The starting design is an 80-residue minibinder that rests its second and third helices against a bacterial [ribosomal protein bS18]-alanine N-acetyltransferase, with its C-terminal tail reaching into the enzyme's loops.

Target sequence: MASDVQIRLMDIPDIDGVLDVEHDSFPTPWTREAFYNEITKNQYAYYLVAVDGEKVIGYCGLWVIVDSSHITNIAVHSSMRREGIGEALLHGSMEMARMLGAERISLEVRVSNEPAQAMYRKFGFENGGIRKQYYTDNQEDALVMWVKL

Starting binder sequence: SEAEDEAQLQRLKDKFASLARKFAARAGIVDPLTGKLEDQYFAAFKELVDHVRDNIADRFKLAAIDDFFDIMKIVYPRRP

Predicted structure:
């Protein structure tokens, strides 16, 4: 199903499409300004988009600082989930982190989000601890996960 | 010196965290004509990263960088 899907760096024209994914995916979406600042002002941020033709159907955010990296988010439009797009975004982000010299990637994930945790374990991520009441919408704990690159 | 480099690291982290809190406290209000708070935030971030790269011993870099990710999360909502 994802045979025409490309993974590439996010650019300013992608922001509207990324916002559509964001509003589809989250009750507390980032603002247009937040994405604009990340791709134009944050020299340590690397955002990827998954595109089907010209339509943005997912994105992933990555921070790389010196030899460490951190995934800020992976989101796929609900109409395209379970087509392997989240895995493609994660793979692309890990390859970018390696090329930029990162020796590890870390992230937070809701303790209740078992499908995402399973995907991360498939890519070698391990449990790194619990952050209590990390998510402000429902006070859910976060599982910290990480992998050595 | 080594002690001076660690003290400077803490000062730069405090400055970056202070700007992150001011940026977050704007409640999403943006002044696109000036953008000065955003510019100060990202400049402080660069200064901090440059200091770690250039001056902080390798054995301390990982912990310092984890602190930077936490400070950045003050500005950006936490996600799954």
């Amino acid at each position: 199903m994802a045979s025409d899907v490309q993974i590439r760096l996010m650019d300013i024209p992608d922001i509207d499409g990324v916002l559509d994914v964001e509003h589809d995916s989250f009750p507390t979406p980032w603002t247009r300004e937040a994405f604009y600042n990340e791709i134009t002002k944050n020299q340590y941020a690397y955002y990827l988009v998954a595109v089907d033709g010209e339509k943005v159907i997912g994105y992933c955010g990555l921070w790389v600082i010196v030899d460490s990296s951190h995934i800020t988010n992976i989101a796929v439009h609900s109409s395209m989930r379970r087509e392997g797009i989240g895995e493609a975004l994660l793979h692309g982000s890990m390859e970018m982190a390696r090329m930029l010299g990162a020796e590890r990637i870390s992230l937070e994930v809701r303790v209740s989000n078992e499908p995402a945790q399973a995907m991360y374990r498939k890519f070698g991520f391990e449990n790194g601890g619990i952050r209590k009441q990390y998510y402000t919408d429902n006070q859910e704990d976060a599982l910290v996960m990480w992998v050595k690159l | 010196s080594e002690a001076e480099d660690e003290a400077q690291l803490q000062r730069l982290k405090d400055k970056f965290a202070s700007l992150a809190r001011k940026f977050a406290a704007r409640a999403g209000i943006v002044d696109p004509l000036t953008g000065k708070l955003e510019d100060q935030y990202f400049a402080a971030f660069k200064e901090l990263v440059d200091h770690v790269r250039d001056n902080i011993a390798d054995r301390f870099k990982l912990a310092a960088i984890d602190d930077f990710f936490d400070i950045m999360k003050i500005v950006y909502p936490r996600r799954p």

Binder helix 2 lies along target K41 through Y44, and helix 3 covers the target stretch from W63 to H70. The tail runs among target F26, W30, Y134 and Y135. All structures and outcomes here come from computed predictions of the interface, not from binding measurements. Each variant swaps binder residues in the running best, initially the starting design, and is compared with it.

The first variant combines F42V and D70P. Binder F42, in helix 2, touches target N37, K41 and N42, while D70, in helix 3, forms a salt bridge with target R131. Predicted affinity falls sharply. The binder cannot be placed reliably. Proline may disrupt the helix and valine may leave a gap, but their effects are not separated.

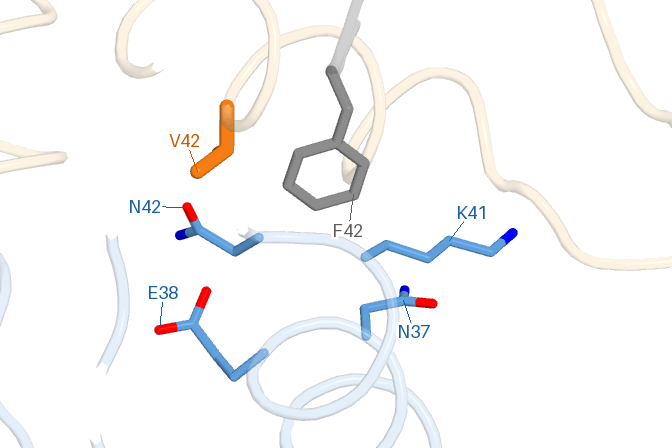
F42V overlaid on the earlier pose, with the old side chain gray, the new one orange and target N37, E38, K41 and N42 blue. The close-ups each come from a single predicted structure, whose polar contacts are dashed; the discussion ignores those that don't recur across predictions.

R78P changes a tail arginine that lies against target Y134 and Y135. Computed binding goes up, and the swap joins the running best. Proline keeps the Y134 contact, and binder P77 and P80 gain backbone hydrogen bonds to target W30 and R110, respectively. A stiffer tail probably holds its backbone in a useful shape.

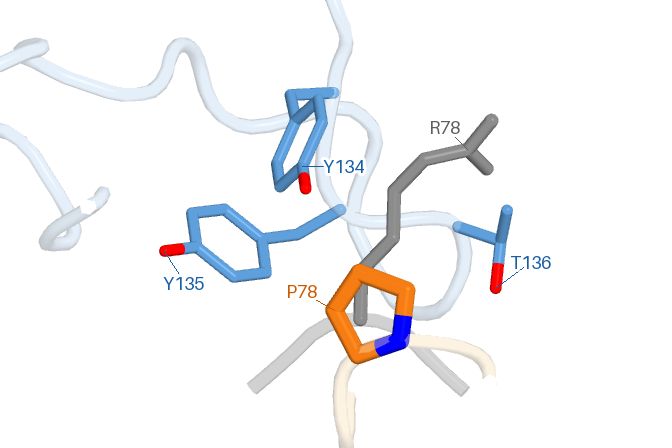
R78P beside target Y134, Y135 and T136.

Next come V49W and F69L. Binder V49, in helix 2, meets target Y44 and I65, and F69, in helix 3, nestles among target W63, I65, S68, S69 and H70. The calculation strongly disfavors the pair. No dependable binding arrangement emerges, perhaps because tryptophan crowds one site, leucine underfills the other, or both.

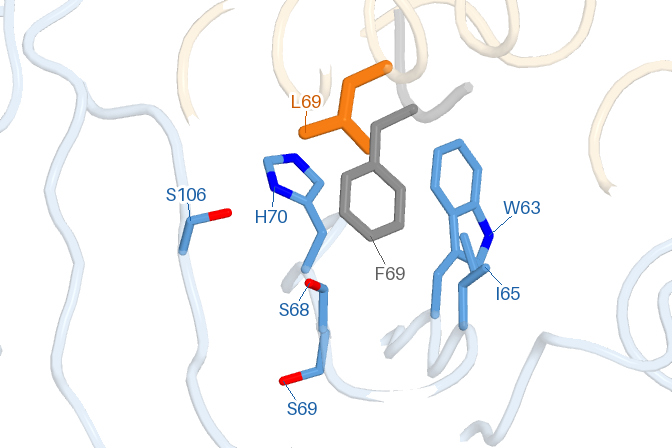
F69L among target W63, I65, S68, S69 and H70.

R79Q replaces a tail arginine that pairs with target E22, hydrogen-bonds to Y59 and touches F26, W30 and N73. The swap is expected to reduce affinity. Glutamine keeps much of the packing and hydrogen-bonds to target E22 and the T28 backbone, but these neutral contacts apparently cannot replace the salt bridge and the bond to Y59.

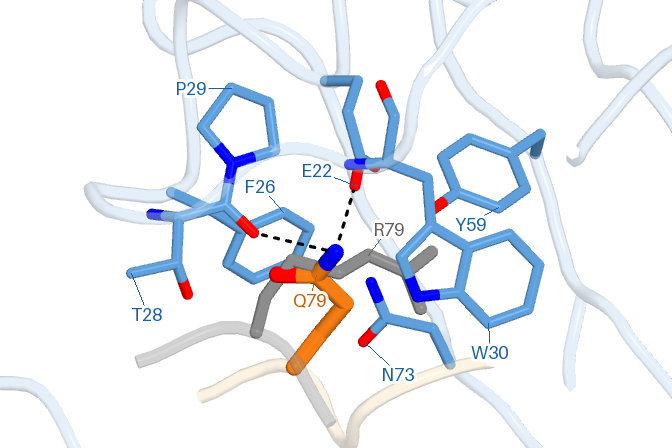
R79Q with target E22, F26, T28, W30, Y59 and N73.

F45V and K73R are tried together. Binder F45, in helix 2, leans on target Y44 and I65. Binder K73, in helix 3, lies against target W63, hydrogen-bonds to H70 and Y134, and forms a salt bridge with E108. Computed binding goes down steeply. Arginine keeps the lysine's partners, whereas valine loses target I65. Lost hydrophobic packing is a plausible cause, though arginine's bulk may also matter.

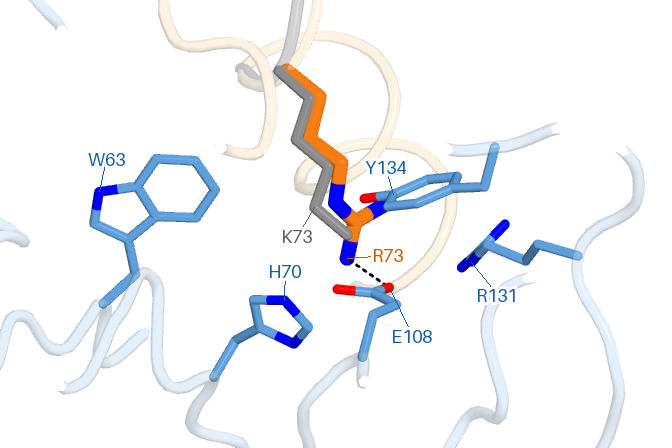
K73R amid target W63, H70, E108, R131 and Y134.

R53Y alters a helix 2 arginine that only grazes target V66. The swap is computed to be highly unfavorable. The binder's position becomes uncertain, a result that so light an original contact does not explain.

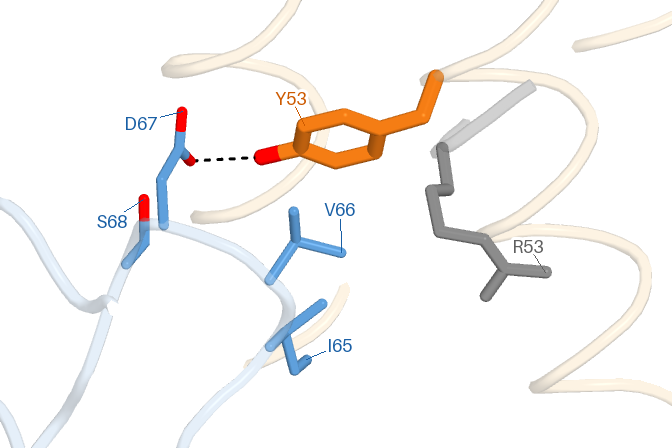
R53Y near target I65, V66, D67 and S68.

K46I changes another helix 2 residue, a lysine brushing target Q43 and Y44. Predicted affinity falls a long way, and no trustworthy complex is modelled. The contacts offer little explanation, although a branched hydrophobic residue may suit this polar edge poorly.

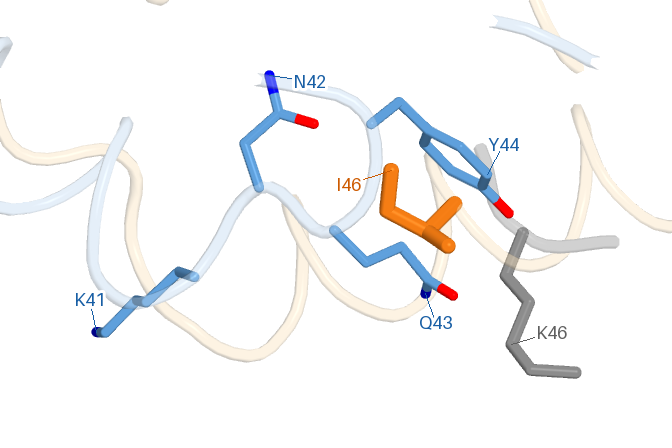
K46I superimposed on the earlier pose, beside target K41, N42, Q43 and Y44.

G28R is combined with F69L. Binder G28 sits in a loop with no consistent target partner, while F69 occupies the patch between target W63 and H70. The pair is disfavored by the calculation. The arginine finds no partner, and leucine keeps target W63 and H70 but loses I65, S68 and S69. Binder K73 also loses its packing against W63 and H70, suggesting that the center of the interface loosens.

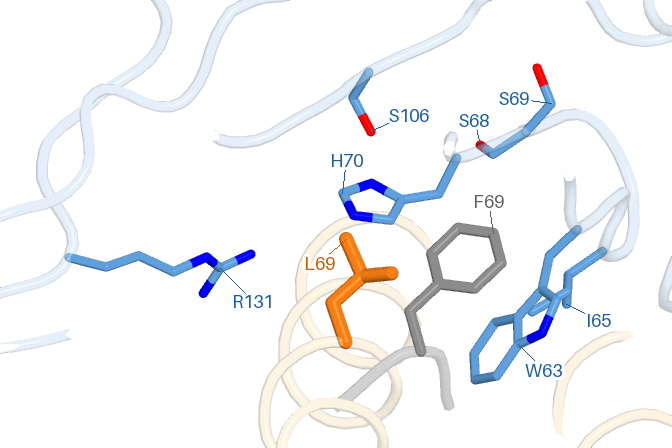
F69L facing target W63, I65, S68, S69, H70 and R131.

Y76N shortens a residue at the start of the tail, where tyrosine touches target W30, A34, E38 and W63. Predicted affinity rises, so the swap is carried forward alongside R78P. Asparagine keeps these partners except A34. No new contact explains the gain, but the smaller side chain may fit more easily between the target's tryptophans.

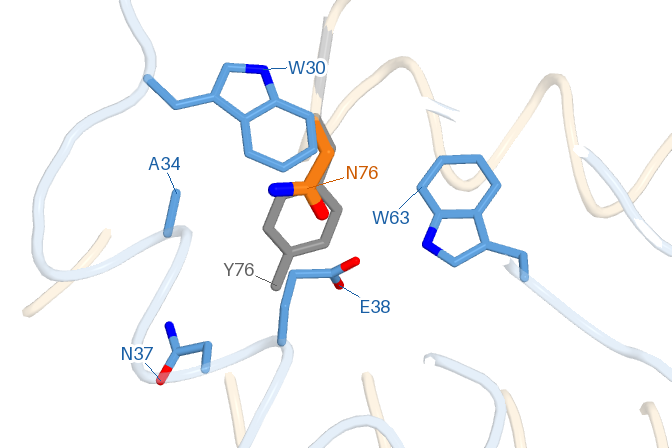
Y76N next to target W30, A34, E38 and W63.

A27H and K73N change a binder loop alanine that skims target E33 and the lysine that pairs with target E108. Together they are expected to reduce affinity greatly. The model settles on no clear placement. Asparagine lacks lysine's reach and charge, though this variant alone cannot rule out a cost from the histidine.

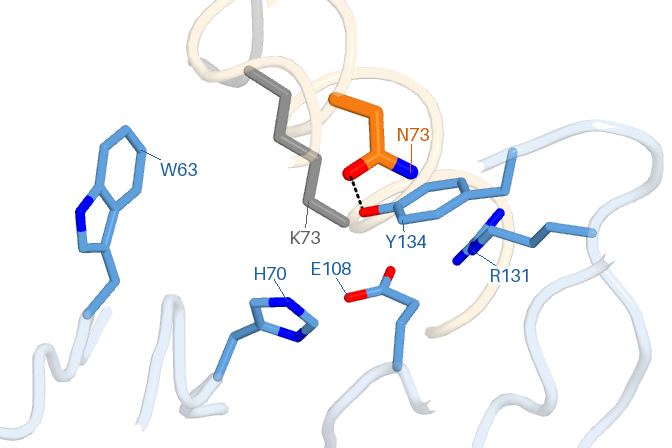
K73N with target W63, H70, E108, R131 and Y134.

D50V replaces a helix 2 aspartate that makes no lasting contact with the target. Computed binding goes down markedly. Valine makes none either, while binder N76 gains a hydrogen bond to target E38 and loses contact with W63. The cause may be indirect, such as a less stable helix.

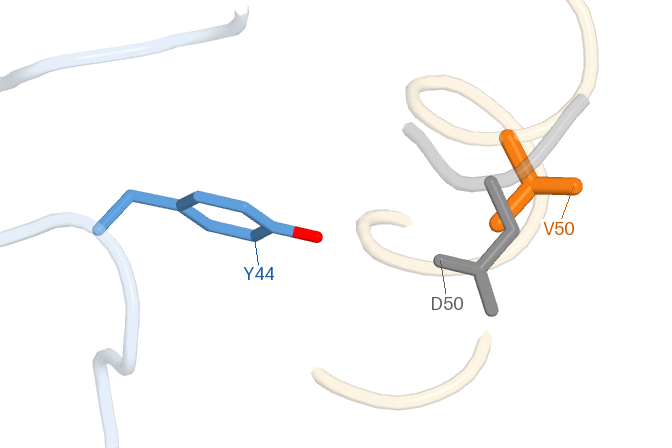
D50V and target Y44.

G28R is now tried alone. In the current running best, this glycine makes a backbone hydrogen bond to target E33. Predicted affinity is essentially unchanged, and the swap is not kept. Arginine has no persistent target contact, so that bond seems dispensable. The result also points to F69L as the likely liability in their earlier pairing.

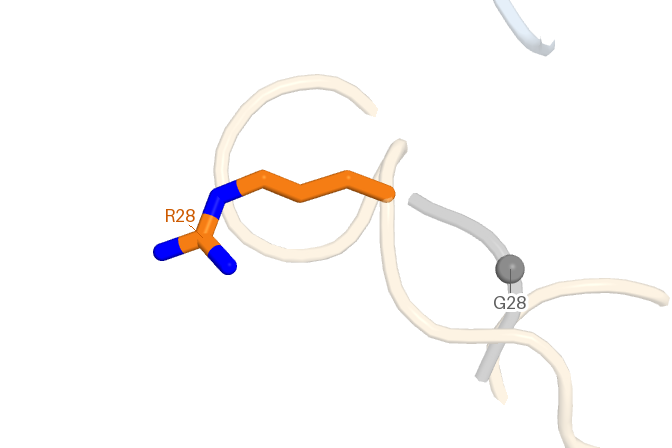
G28R with the old binder overlaid on the new pose and no target residue close enough to draw.

D50I returns to the helix 2 aspartate that lacks a regular target partner. This swap is strongly disfavored by the calculation. Isoleucine gains no contact, binder F68 loses target I65, and binder N76 loses target E38. Both replacements at position 50 are uncharged and branch close to the backbone, so either feature could disturb the binder's own structure.

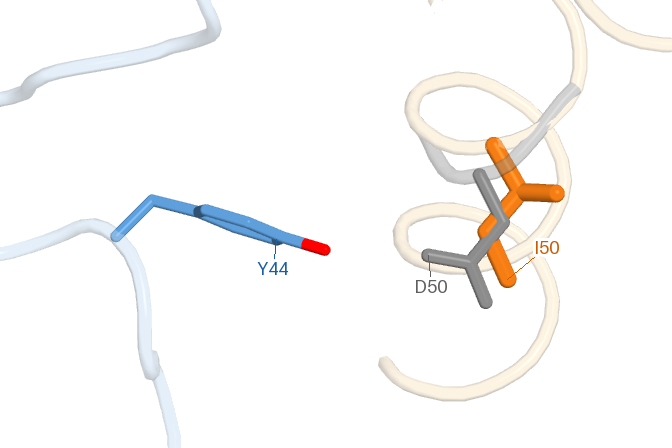
D50I shown with target Y44.

P78Y exchanges the tail proline resting on target Y134 for an aromatic residue. Predicted affinity falls substantially, and the complex can no longer be modelled with confidence. Since proline outranks both arginine and tyrosine here, backbone restraint probably matters more than a large side chain.

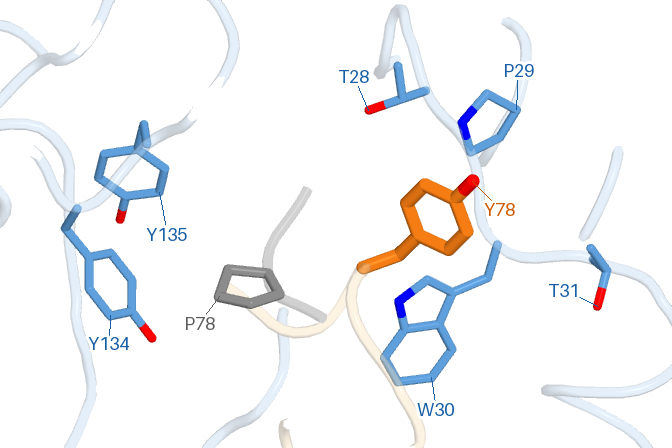
P78Y laid onto the earlier pose, near target P29, W30, Y134 and Y135.

D39E and F45W both lie in helix 2, where binder D39 lightly contacts target K41 and F45 sits against target Y44 and I65. The combination is computed to be very unfavorable. Glutamate holds no stable contact, and tryptophan meets target N42 and Y44 but not I65. Both variants at position 45 thus give up I65, hinting that phenylalanine is the better fit, although neither isolates the swap.

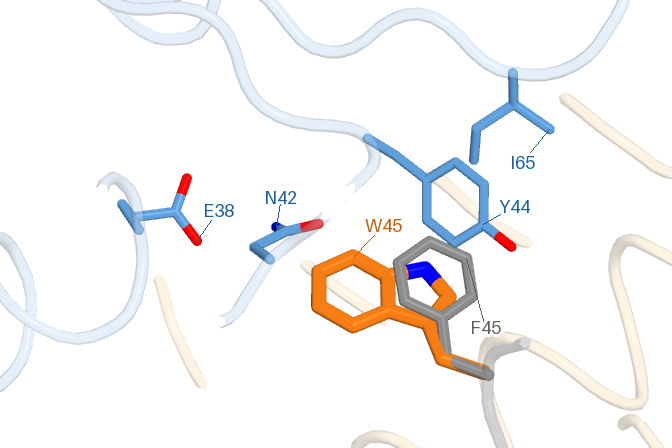
F45W among target E38, N42, Y44 and I65.

K73N, on its own, removes the lysine linked to target H70, E108 and Y134. Computed binding goes down sharply, again without a reliable placement. This swap therefore suffices for a large loss without A27H, probably because the site needs a long, positively charged side chain.

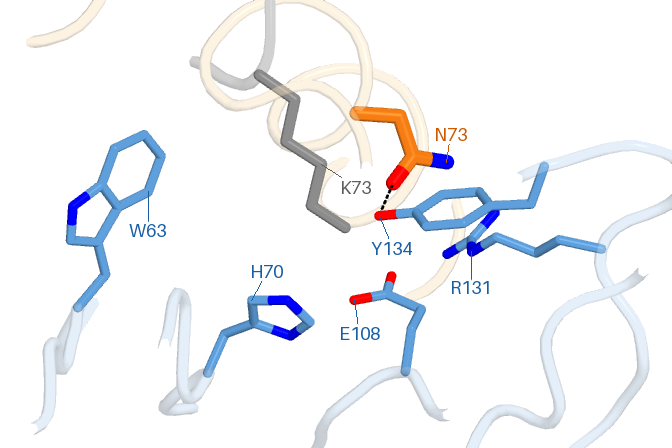
K73N beside target W63, H70, E108, R131 and Y134.

D70P and N76Q alter the helix 3 aspartate paired with target R131 and the tail asparagine touching target W30, E38 and W63. The variant is expected to reduce affinity severely, and its binding geometry is unresolved. Both variants containing D70P fare this way, consistent with proline breaking the helix, but the effect of glutamine remains unknown.

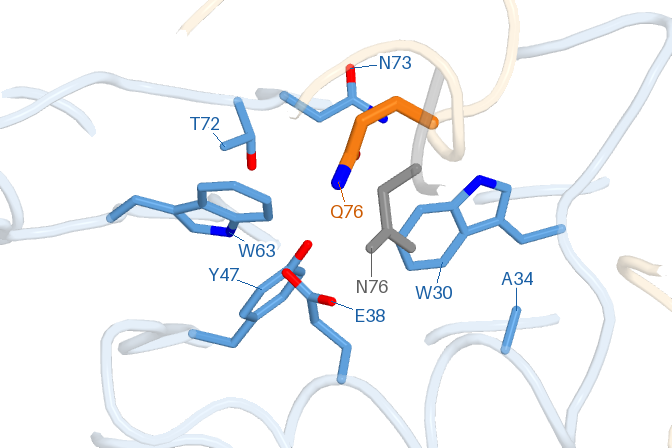
N76Q near target W30, A34, E38 and W63.

F68I and P80N change a helix 3 phenylalanine that contacts target I65 and the terminal proline, which touches target T28 and D137 and makes a backbone hydrogen bond to R110. Predicted affinity rises greatly, and both swaps enter the running best. Isoleucine retains target I65. Asparagine lies against target F26, hydrogen-bonds to N73 and makes a backbone hydrogen bond to Y135, while binder R79 takes over the bond to R110. The tail's richer bonding may explain the gain, but neither swap is tested alone.

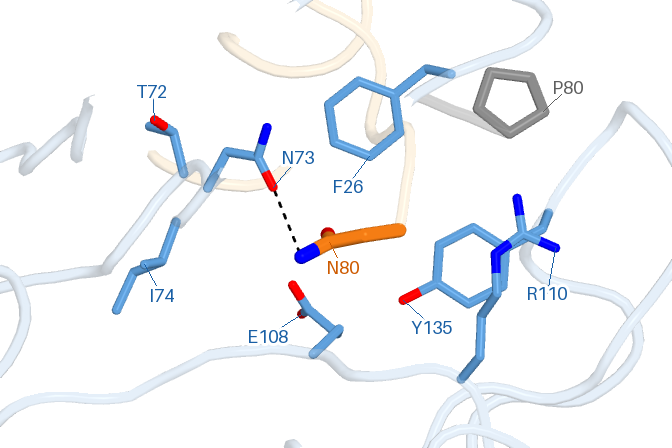
P80N with the old binder overlaid on the new pose, among target F26, N73, R110 and Y135.

M72F and K73V change neighbors in helix 3. Both original residues touch target W63, and the lysine also bonds to target H70, E108 and Y134. The calculation heavily disfavors this pair. Phenylalanine keeps W63, but valine only rests against Y134. Losing the lysine's polar bonds is a likely cause, in line with K73N, though the added ring could contribute.

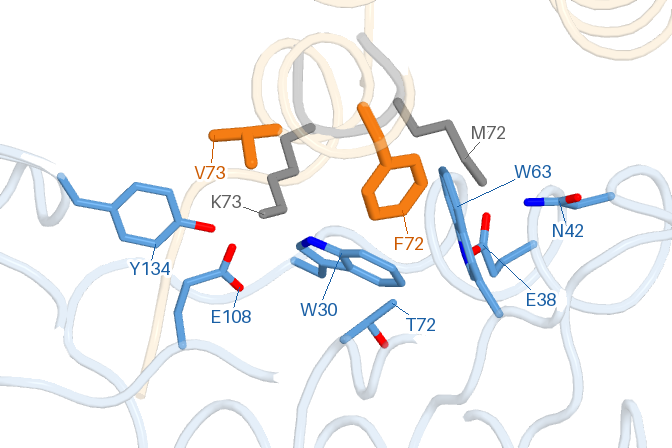
M72F and K73V with target W30, W63, E108 and Y134.

The best design overall carries Y76N, R78P, F68I and P80N, and its predicted affinity is far above that of the start.

Final binder sequence: SEAEDEAQLQRLKDKFASLARKFAARAGIVDPLTGKLEDQYFAAFKELVDHVRDNIADRFKLAAIDDIFDIMKIVNPPRN

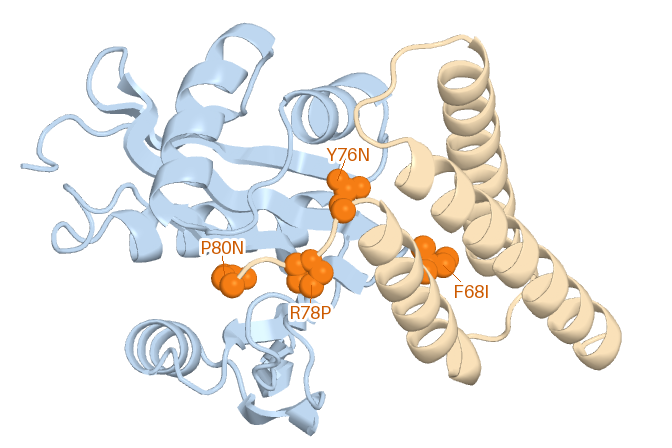
The final complex, with the target pale blue, the binder pale orange and side chains that differ from the start as orange spheres.

The predictions favor a binder that covers target Y44, W63 and I65 with a closely fitted hydrophobic face. Binder F45, V49, I65, F69 and M72 supply it, with isoleucine accommodated at 68. Phenylalanine appears preferable at 45 and 69, though that evidence comes from paired swaps. Beside this face, binder position 73 calls for a long cation, with lysine reaching target H70, E108 and Y134.

In the tail, the calculations prefer a compact asparagine at 76, proline at 78 and arginine at 79 to pair with target E22. A hydrogen-bonding asparagine at 80 is favored together with isoleucine at 68. The predictions argue against proline within helix 3, neutral replacements for binder K73 or R79, and hydrophobic replacements for binder K46, D50 or R53, even though these three helix 2 residues make little or no contact with the target.